# Nanobody design against a PaaI family thioesterase from Eubacteriales

Target sequence: MGDALVYLRNRQENGGYNGMHGLHVAAVGEGYAEVLLPASEKILNPLGDVHGGAIYTLCDVAAGTAAASRGRVGVTLSANVNYLRPGRAGEALTAVTKEIKHGRQTAVYEVEVTQGARAIASAVFTMFYVDRELKTLP

Starting nanobody, numbered sequentially along the chain: QVQLQESGGGLVQAGGSLRLSCKASGITGIILKMTWYRQAPGKERELVALILYDGYTETVDSVKGRFTISRDNVQNTVYLEMNNLKPEDTAVYYCNARGLYSRDSYWGQGTQVTVSS

Structure prediction before any mutation:
Amino acid sequence: MGDALVYLRNRQENGGYNGMHGLHVAAVGEGYAEVLLPASEKILNPLGDVHGGAIYTLCDVAAGTAAASRGRVGVTLSANVNYLRPGRAGEALTAVTKEIKHGRQTAVYEVEVTQGARAIASAVFTMFYVDRELKTLP
Amino acid sequence: QVQLQESGGGLVQAGGSLRLSCKASGITGIILKMTWYRQAPGKERELVALILYDGYTETVDSVKGRFTISRDNVQNTVYLEMNNLKPEDTAVYYCNARGLYSRDSYWGQGTQVTVSS
């Protein structure tokens, strides 16, 4: 968890749109990421459940962080998110990735979002590597 | 195999305090996340508080300010300090641990907390 976690945590938690959500990068490994979305009233939909857009952002950051853990800059090419249960207000959500494929130009990640034992969302993200290396980013 | 042992539950009057402990043994790597859950009769098991290896914590709003989670990474033990207990805190409290780079987790057997008025 040494230097890679510190670097990716700072970039992913504080960068632009991500910083607005208060996301916390809990773990980064080779093709692996765990990210938490803390409870907040700012991320609720009109019904008082966690907004699907906030859940999407959590998944996108998790997949992007997992792809970046391989040392290259990845952007989202495509994603499919299935919202399985409403996200409960007042409780943090956890996203955990599984690397399905790490290819030359693309990588595919499964993302599982939970609140405890409750399955909240399941997603598949295809990441596309751009012509940059992670260590050359500001 | 991995085993989680909770302790510290019991009967306490409203306004009182308890300290729960959960010791993990048989784990050969880093325990990334340790979590306390609780389950009252007839209700779903709900998150109470979690703590990551790096000290980051989250606590559910209903107990915020009253409960504090902490961990000892050397002993692989997580604690829940429970203050100003209320009858609605009555539940079986479960410990859960998840290893680094794993989707799998382990559960303790639970410890009963009963808060009387």

The structures and binding outcomes described here are all computed, and nothing has been measured.

## Trial 1: E58M

Binder Glu58, in CDR2, rests against target Pro38. The methionine variant is favored by the calculation and becomes the best design so far. Met58 reaches target Leu36 as well as Pro38, while binder Leu50 loses its contact with Leu36. An uncharged, flexible side chain probably suits this nonpolar patch better than a carboxylate.

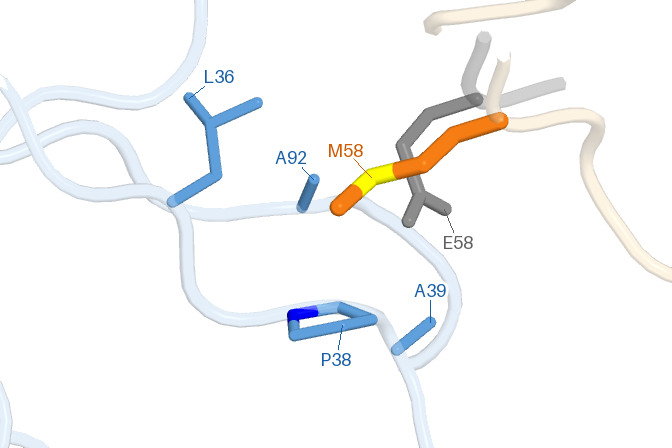
E58M near target Leu36, Pro38 and Ala92, with the old side chain gray, the new one orange and target residues blue. These views use one predicted model apiece and draw its polar contacts as dashes; the text counts only contacts that most of the models share.

## Trial 2: L100Y/Y101L

In binder CDR3, Leu100 touches target Met1, while Tyr101 lies against target Gly29 and Tyr32 and hydrogen-bonds to the Val28 backbone. The pair is strongly disfavored by the calculation, and no reliable complex emerges. Losing the ring and hydroxyl at 101 may be responsible, but so may the added bulk at 100.

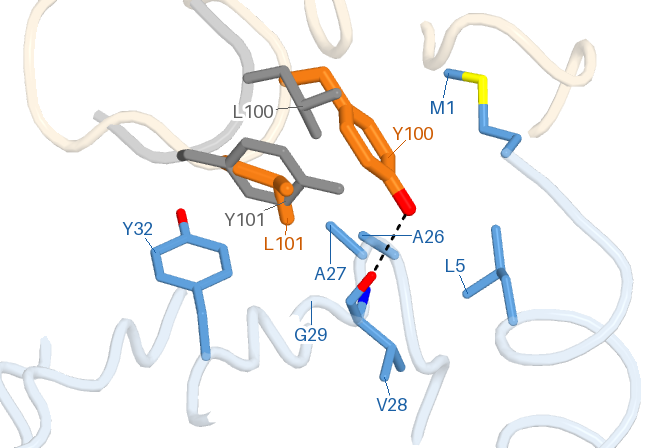
L100Y/Y101L beside target Met1, Val28, Gly29 and Tyr32.

## Trial 3: K33Q/Y53I

Binder Lys33, in CDR1, forms a salt bridge with target Glu34 and a hydrogen bond to Thr94. Binder Tyr53, in CDR2, touches target Met1. By the score, this variant is far inferior. Its position on the target is uncertain. Neutral glutamine cannot keep the salt bridge, a plausible cost, although Ile53 could also contribute.

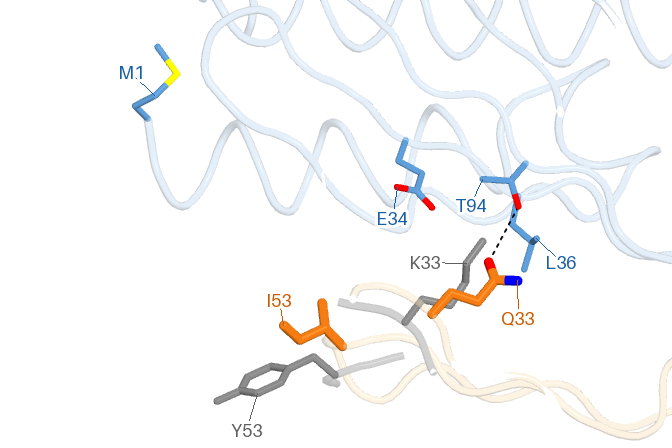
K33Q/Y53I with target Met1, Glu34, Leu36 and Thr94.

## Trial 4: L52I/Y101N

Binder Leu52, in CDR2, sits against target Ala26, and binder Tyr101 contacts target Val28, Gly29 and Tyr32. The calculation heavily disfavors the combination and settles on no clear binding mode. Both failed replacements of Tyr101 remove its ring, which suggests the ring matters, but each comes with a second mutation.

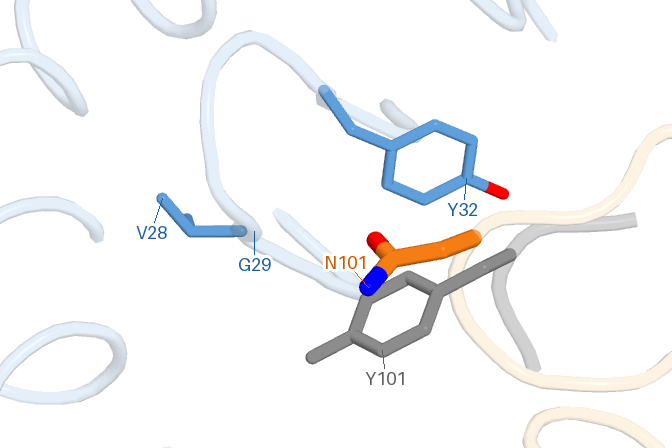
Y101N near target Val28, Gly29 and Tyr32.

## Trial 5: L32N/Y56W

Binder Leu32, in CDR1, lies on target Ala26 and Ala27, and binder Tyr56, in CDR2, leans on target His24. This pair is far superior by the score, and both mutations are carried forward with Met58.

Asn32 hydrogen-bonds to the backbone of target Ala26. Trp56 spans target His24 and Leu36, and binder Leu50 regains its contact with Leu36. An amide can satisfy exposed strand backbone, while the larger indole covers more nonpolar surface. Either or both could account for the gain.

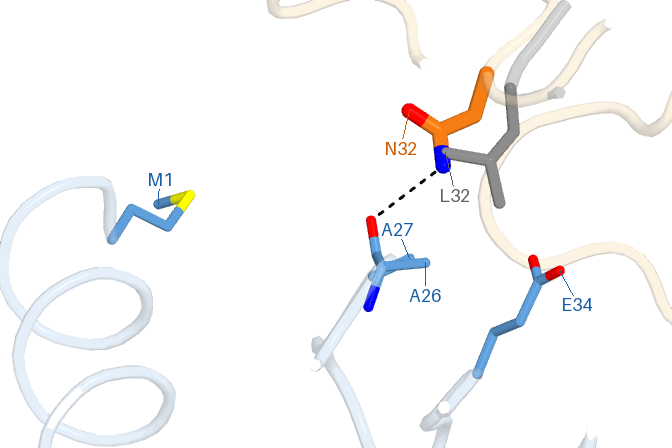
L32N beside target Ala26, Ala27 and Glu34.

## Trial 6: K33Q/W56A

Binder Lys33 bonds to target Glu34 and Thr94, while binder Trp56 covers target His24 and Leu36. The result is strongly disfavored by the calculation. Gln33 only grazes target Glu34, Leu36 and Thr94, and Ala56 retains just His24. Binder Met58 picks up target Leu36 but gives up a contact with Ala92. The lost salt bridge and reduced packing are both likely costs.

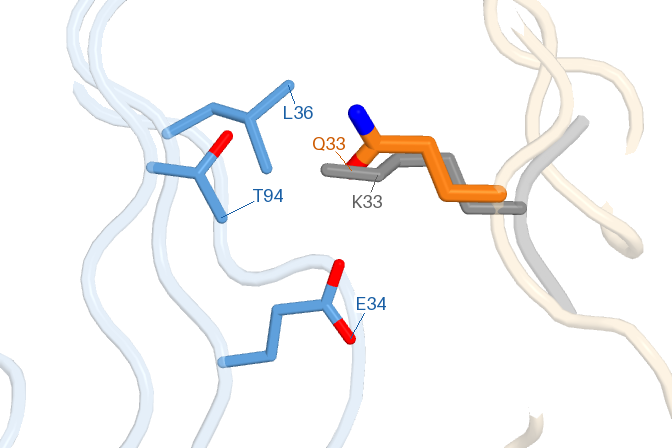
K33Q with target Glu34, Leu36 and Thr94.

## Trial 7: N32D/K33F

Binder Asn32 bonds to the target Ala26 backbone, and its neighbor Lys33 to target Glu34 and Thr94. The double mutant proves far inferior by the score, with no dependable placement. Together the mutations take away a positive charge and add a negative one near target Glu34, which is probably unfavorable.

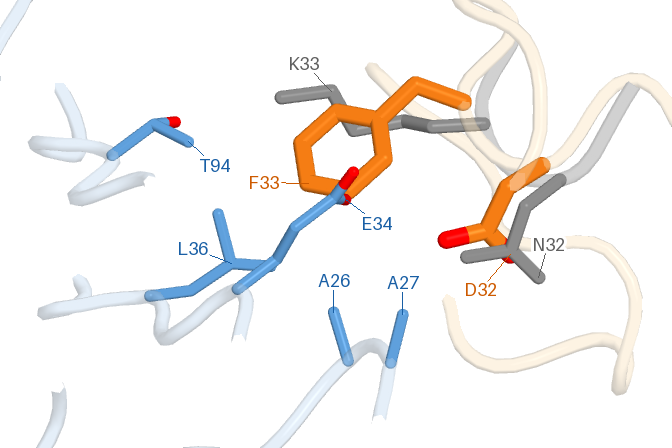
N32D/K33F near target Ala26, Ala27, Glu34 and Thr94.

## Trial 8: N32D/R103N

Binder Asn32 holds the target Ala26 backbone. In CDR3, binder Arg103 lies along target Val96, Thr97 and Lys98, forming salt bridges with Glu110 and Glu112 despite the like charge of Lys98. The calculation disfavors this variant by a wide margin and cannot place it reliably. Asn103 lacks the length and charge for those bridges, and Asp32 lacks the amide hydrogen-bond donor, so either could be at fault.

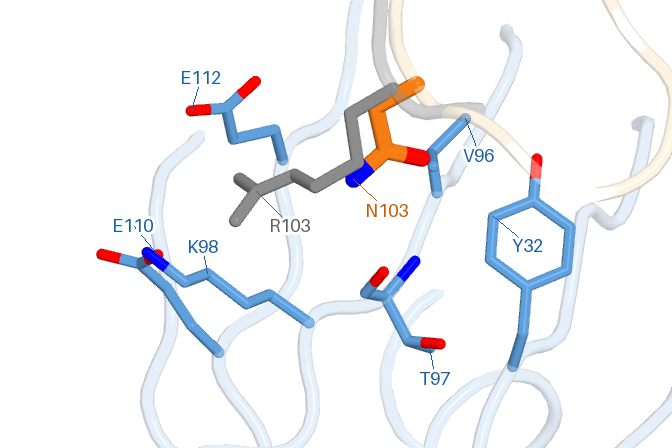
R103N, overlaid on the earlier design's pose, with target Val96, Lys98, Glu110 and Glu112.

## Trial 9: L52W/R98M

Binder Leu52 contacts target Ala26, and binder Arg98, in CDR3, makes a second salt bridge to target Glu34. By the score the pair is greatly inferior, and the modelled complex is uncertain. Methionine removes the charge at 98, while tryptophan may crowd the space at 52. The trial does not separate these effects.

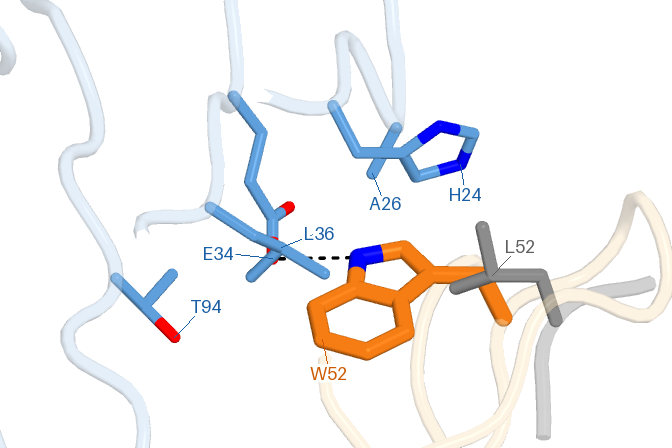
L52W near target His24, Ala26 and Leu36.

## Trial 10: N32M/K33H

Binder Asn32 and Lys33 supply polar bonds to the target's Ala26 backbone, Glu34 and Thr94. Replacing them is heavily disfavored by the calculation. No convincing arrangement is found, perhaps because methionine cannot donate a side-chain hydrogen bond and histidine is shorter than lysine and mostly uncharged.

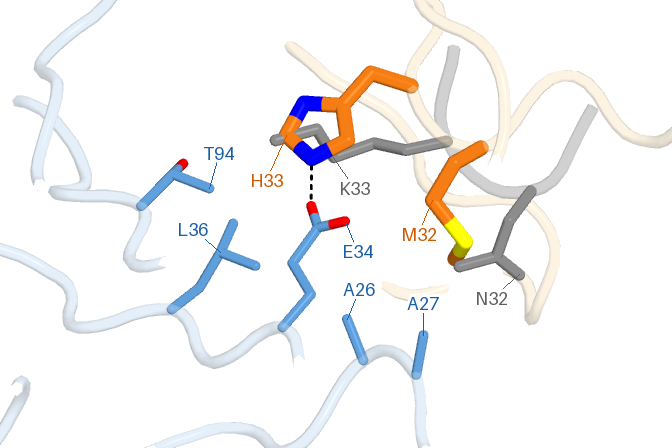
N32M/K33H beside target Ala26, Glu34 and Thr94.

## Trial 11: K33F/W56F

Binder Lys33 engages target Glu34 and Thr94, and binder Trp56 rests on target His24 and Leu36. The two phenylalanines give a design that is far inferior by the score and has no trustworthy pose. The smaller ring at 56 may contribute, but every variant lacking Lys33 fares badly, which points to its charge and reach.

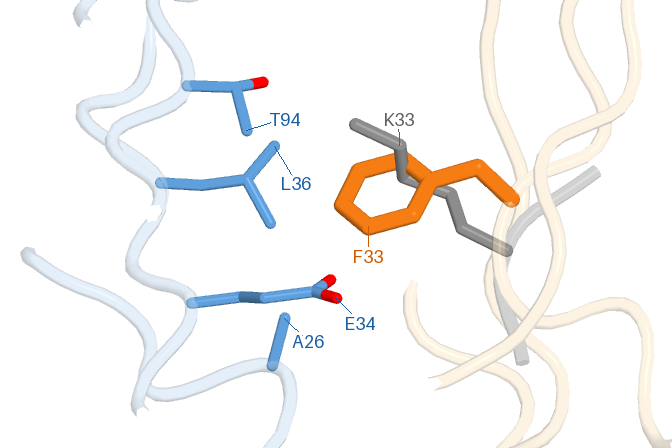
K33F with target Ala26, Glu34, Leu36 and Thr94.

## Trial 12: Y53V

In the best design so far, binder Tyr53 has no consistent contact with the target. Valine here is disfavored by the calculation, so tyrosine stays. Val53 makes no consistent contact either, leaving the loss unexplained by the interface. An effect on the shape of CDR2 is possible.

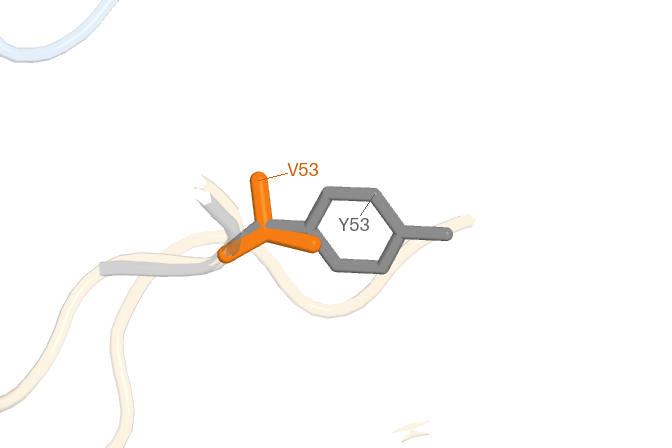
Y53V, with no target residue close enough to be drawn.

## Trial 13: S102Q

Binder Ser102, in CDR3, hydrogen-bonds through its backbone to target Tyr32. The glutamine variant is superior by the score and becomes the best design so far. Gln102 keeps the same bond and adds no contact that explains the gain. It may influence the loop's conformation.

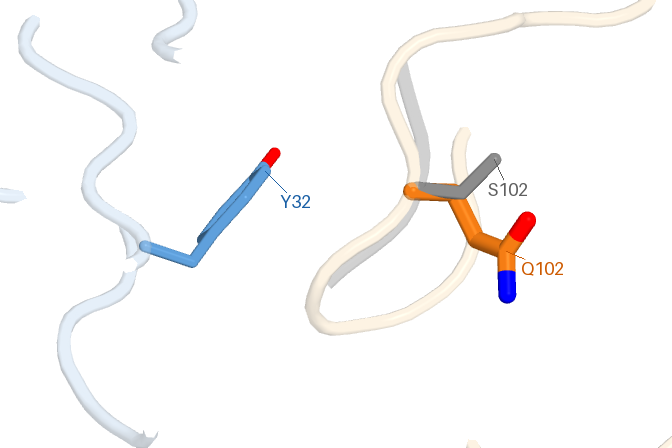
S102Q beside target Tyr32.

## Trial 14: Y101G

Binder Tyr101 now lies across target Val28, Gly29, Glu30 and Tyr32. The calculation strongly disfavors glycine in its place. Gly101 merely brushes target Tyr32, and may also loosen the loop. This single mutation isolates the importance of Tyr101 and, with the leucine and asparagine variants, suggests that this surface needs a broad ring.

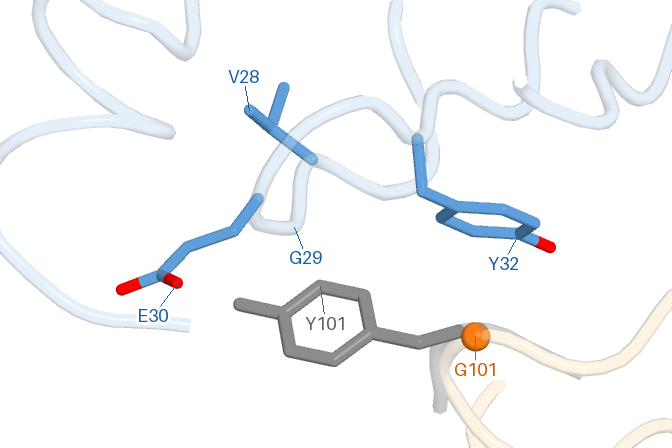
Y101G with target Val28, Gly29, Glu30 and Tyr32.

## Trial 15: R98N

Binder Arg98 pairs with target Glu34. With asparagine, the design is far inferior by the score and cannot be positioned with confidence. Binder Lys33 is still present, so one positive charge at Glu34 appears insufficient. The earlier variant containing Met98 fits the same reading.

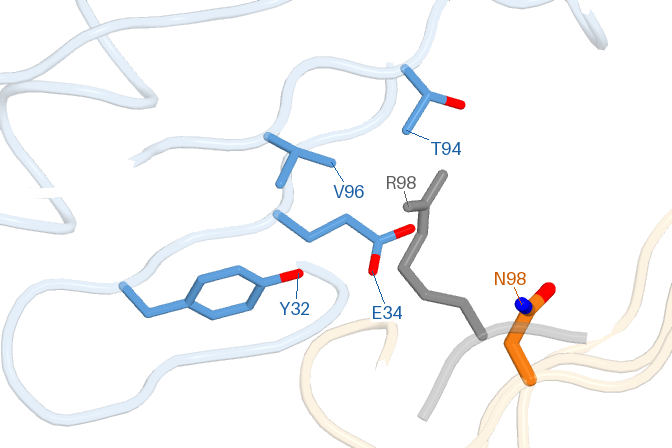
R98N near target Tyr32, Glu34, Thr94 and Val96.

## The final design and what the target wants

The best design overall, from trial 13, carries L32N/Y56W/E58M/S102Q. It is far superior to the start by the score, and its interface is predicted with confidence.

Final sequence: QVQLQESGGGLVQAGGSLRLSCKASGITGIINKMTWYRQAPGKERELVALILYDGWTMTVDSVKGRFTISRDNVQNTVYLEMNNLKPEDTAVYYCNARGLYQRDSYWGQGTQVTVSS

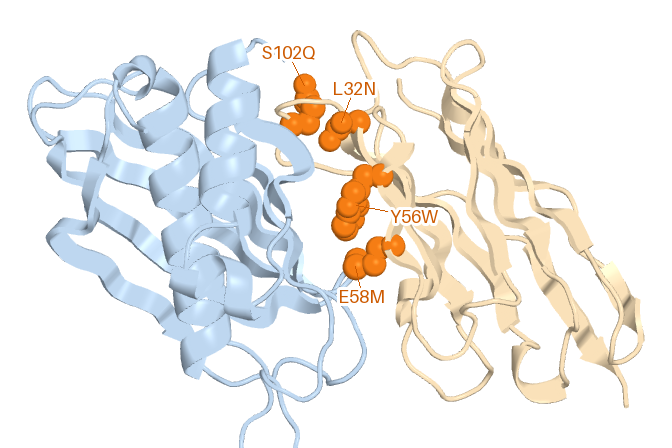
The final complex, with the target pale blue, the binder pale orange and the side chains at 32, 56, 58 and 102 as orange spheres.

The predictions favor long, positive side chains facing the target's acidic strand residues: binder Lys33 and Arg98 at Glu34, and binder Arg103 at Glu110 and Glu112. They also favor a broad ring at binder position 101, covering target Val28, Gly29, Glu30 and Tyr32. The evidence is firmest for Arg98 and Tyr101, since Lys33 and Arg103 are only ever changed alongside another residue.

Along target His24, Leu36 and Pro38, the preferred binder surface is large and mostly nonpolar, with Met58 and Trp56. Binder Asn32 supplies a hydrogen bond to the target Ala26 backbone, though its benefit cannot be separated from that of Trp56. Binder Gln102 and Tyr53 are preferred for reasons the contacts do not reveal. Untested contacts include the salt bridges from binder Asp54 to target Arg9 and from binder Glu44 to target Arg118.

On these predictions, avoid removing positive charge opposite the target's glutamates or shrinking binder Tyr101. Smaller residues at 56, aspartate at 32 and replacements for Leu52 also call for caution, although they appear only in unsuccessful pairs.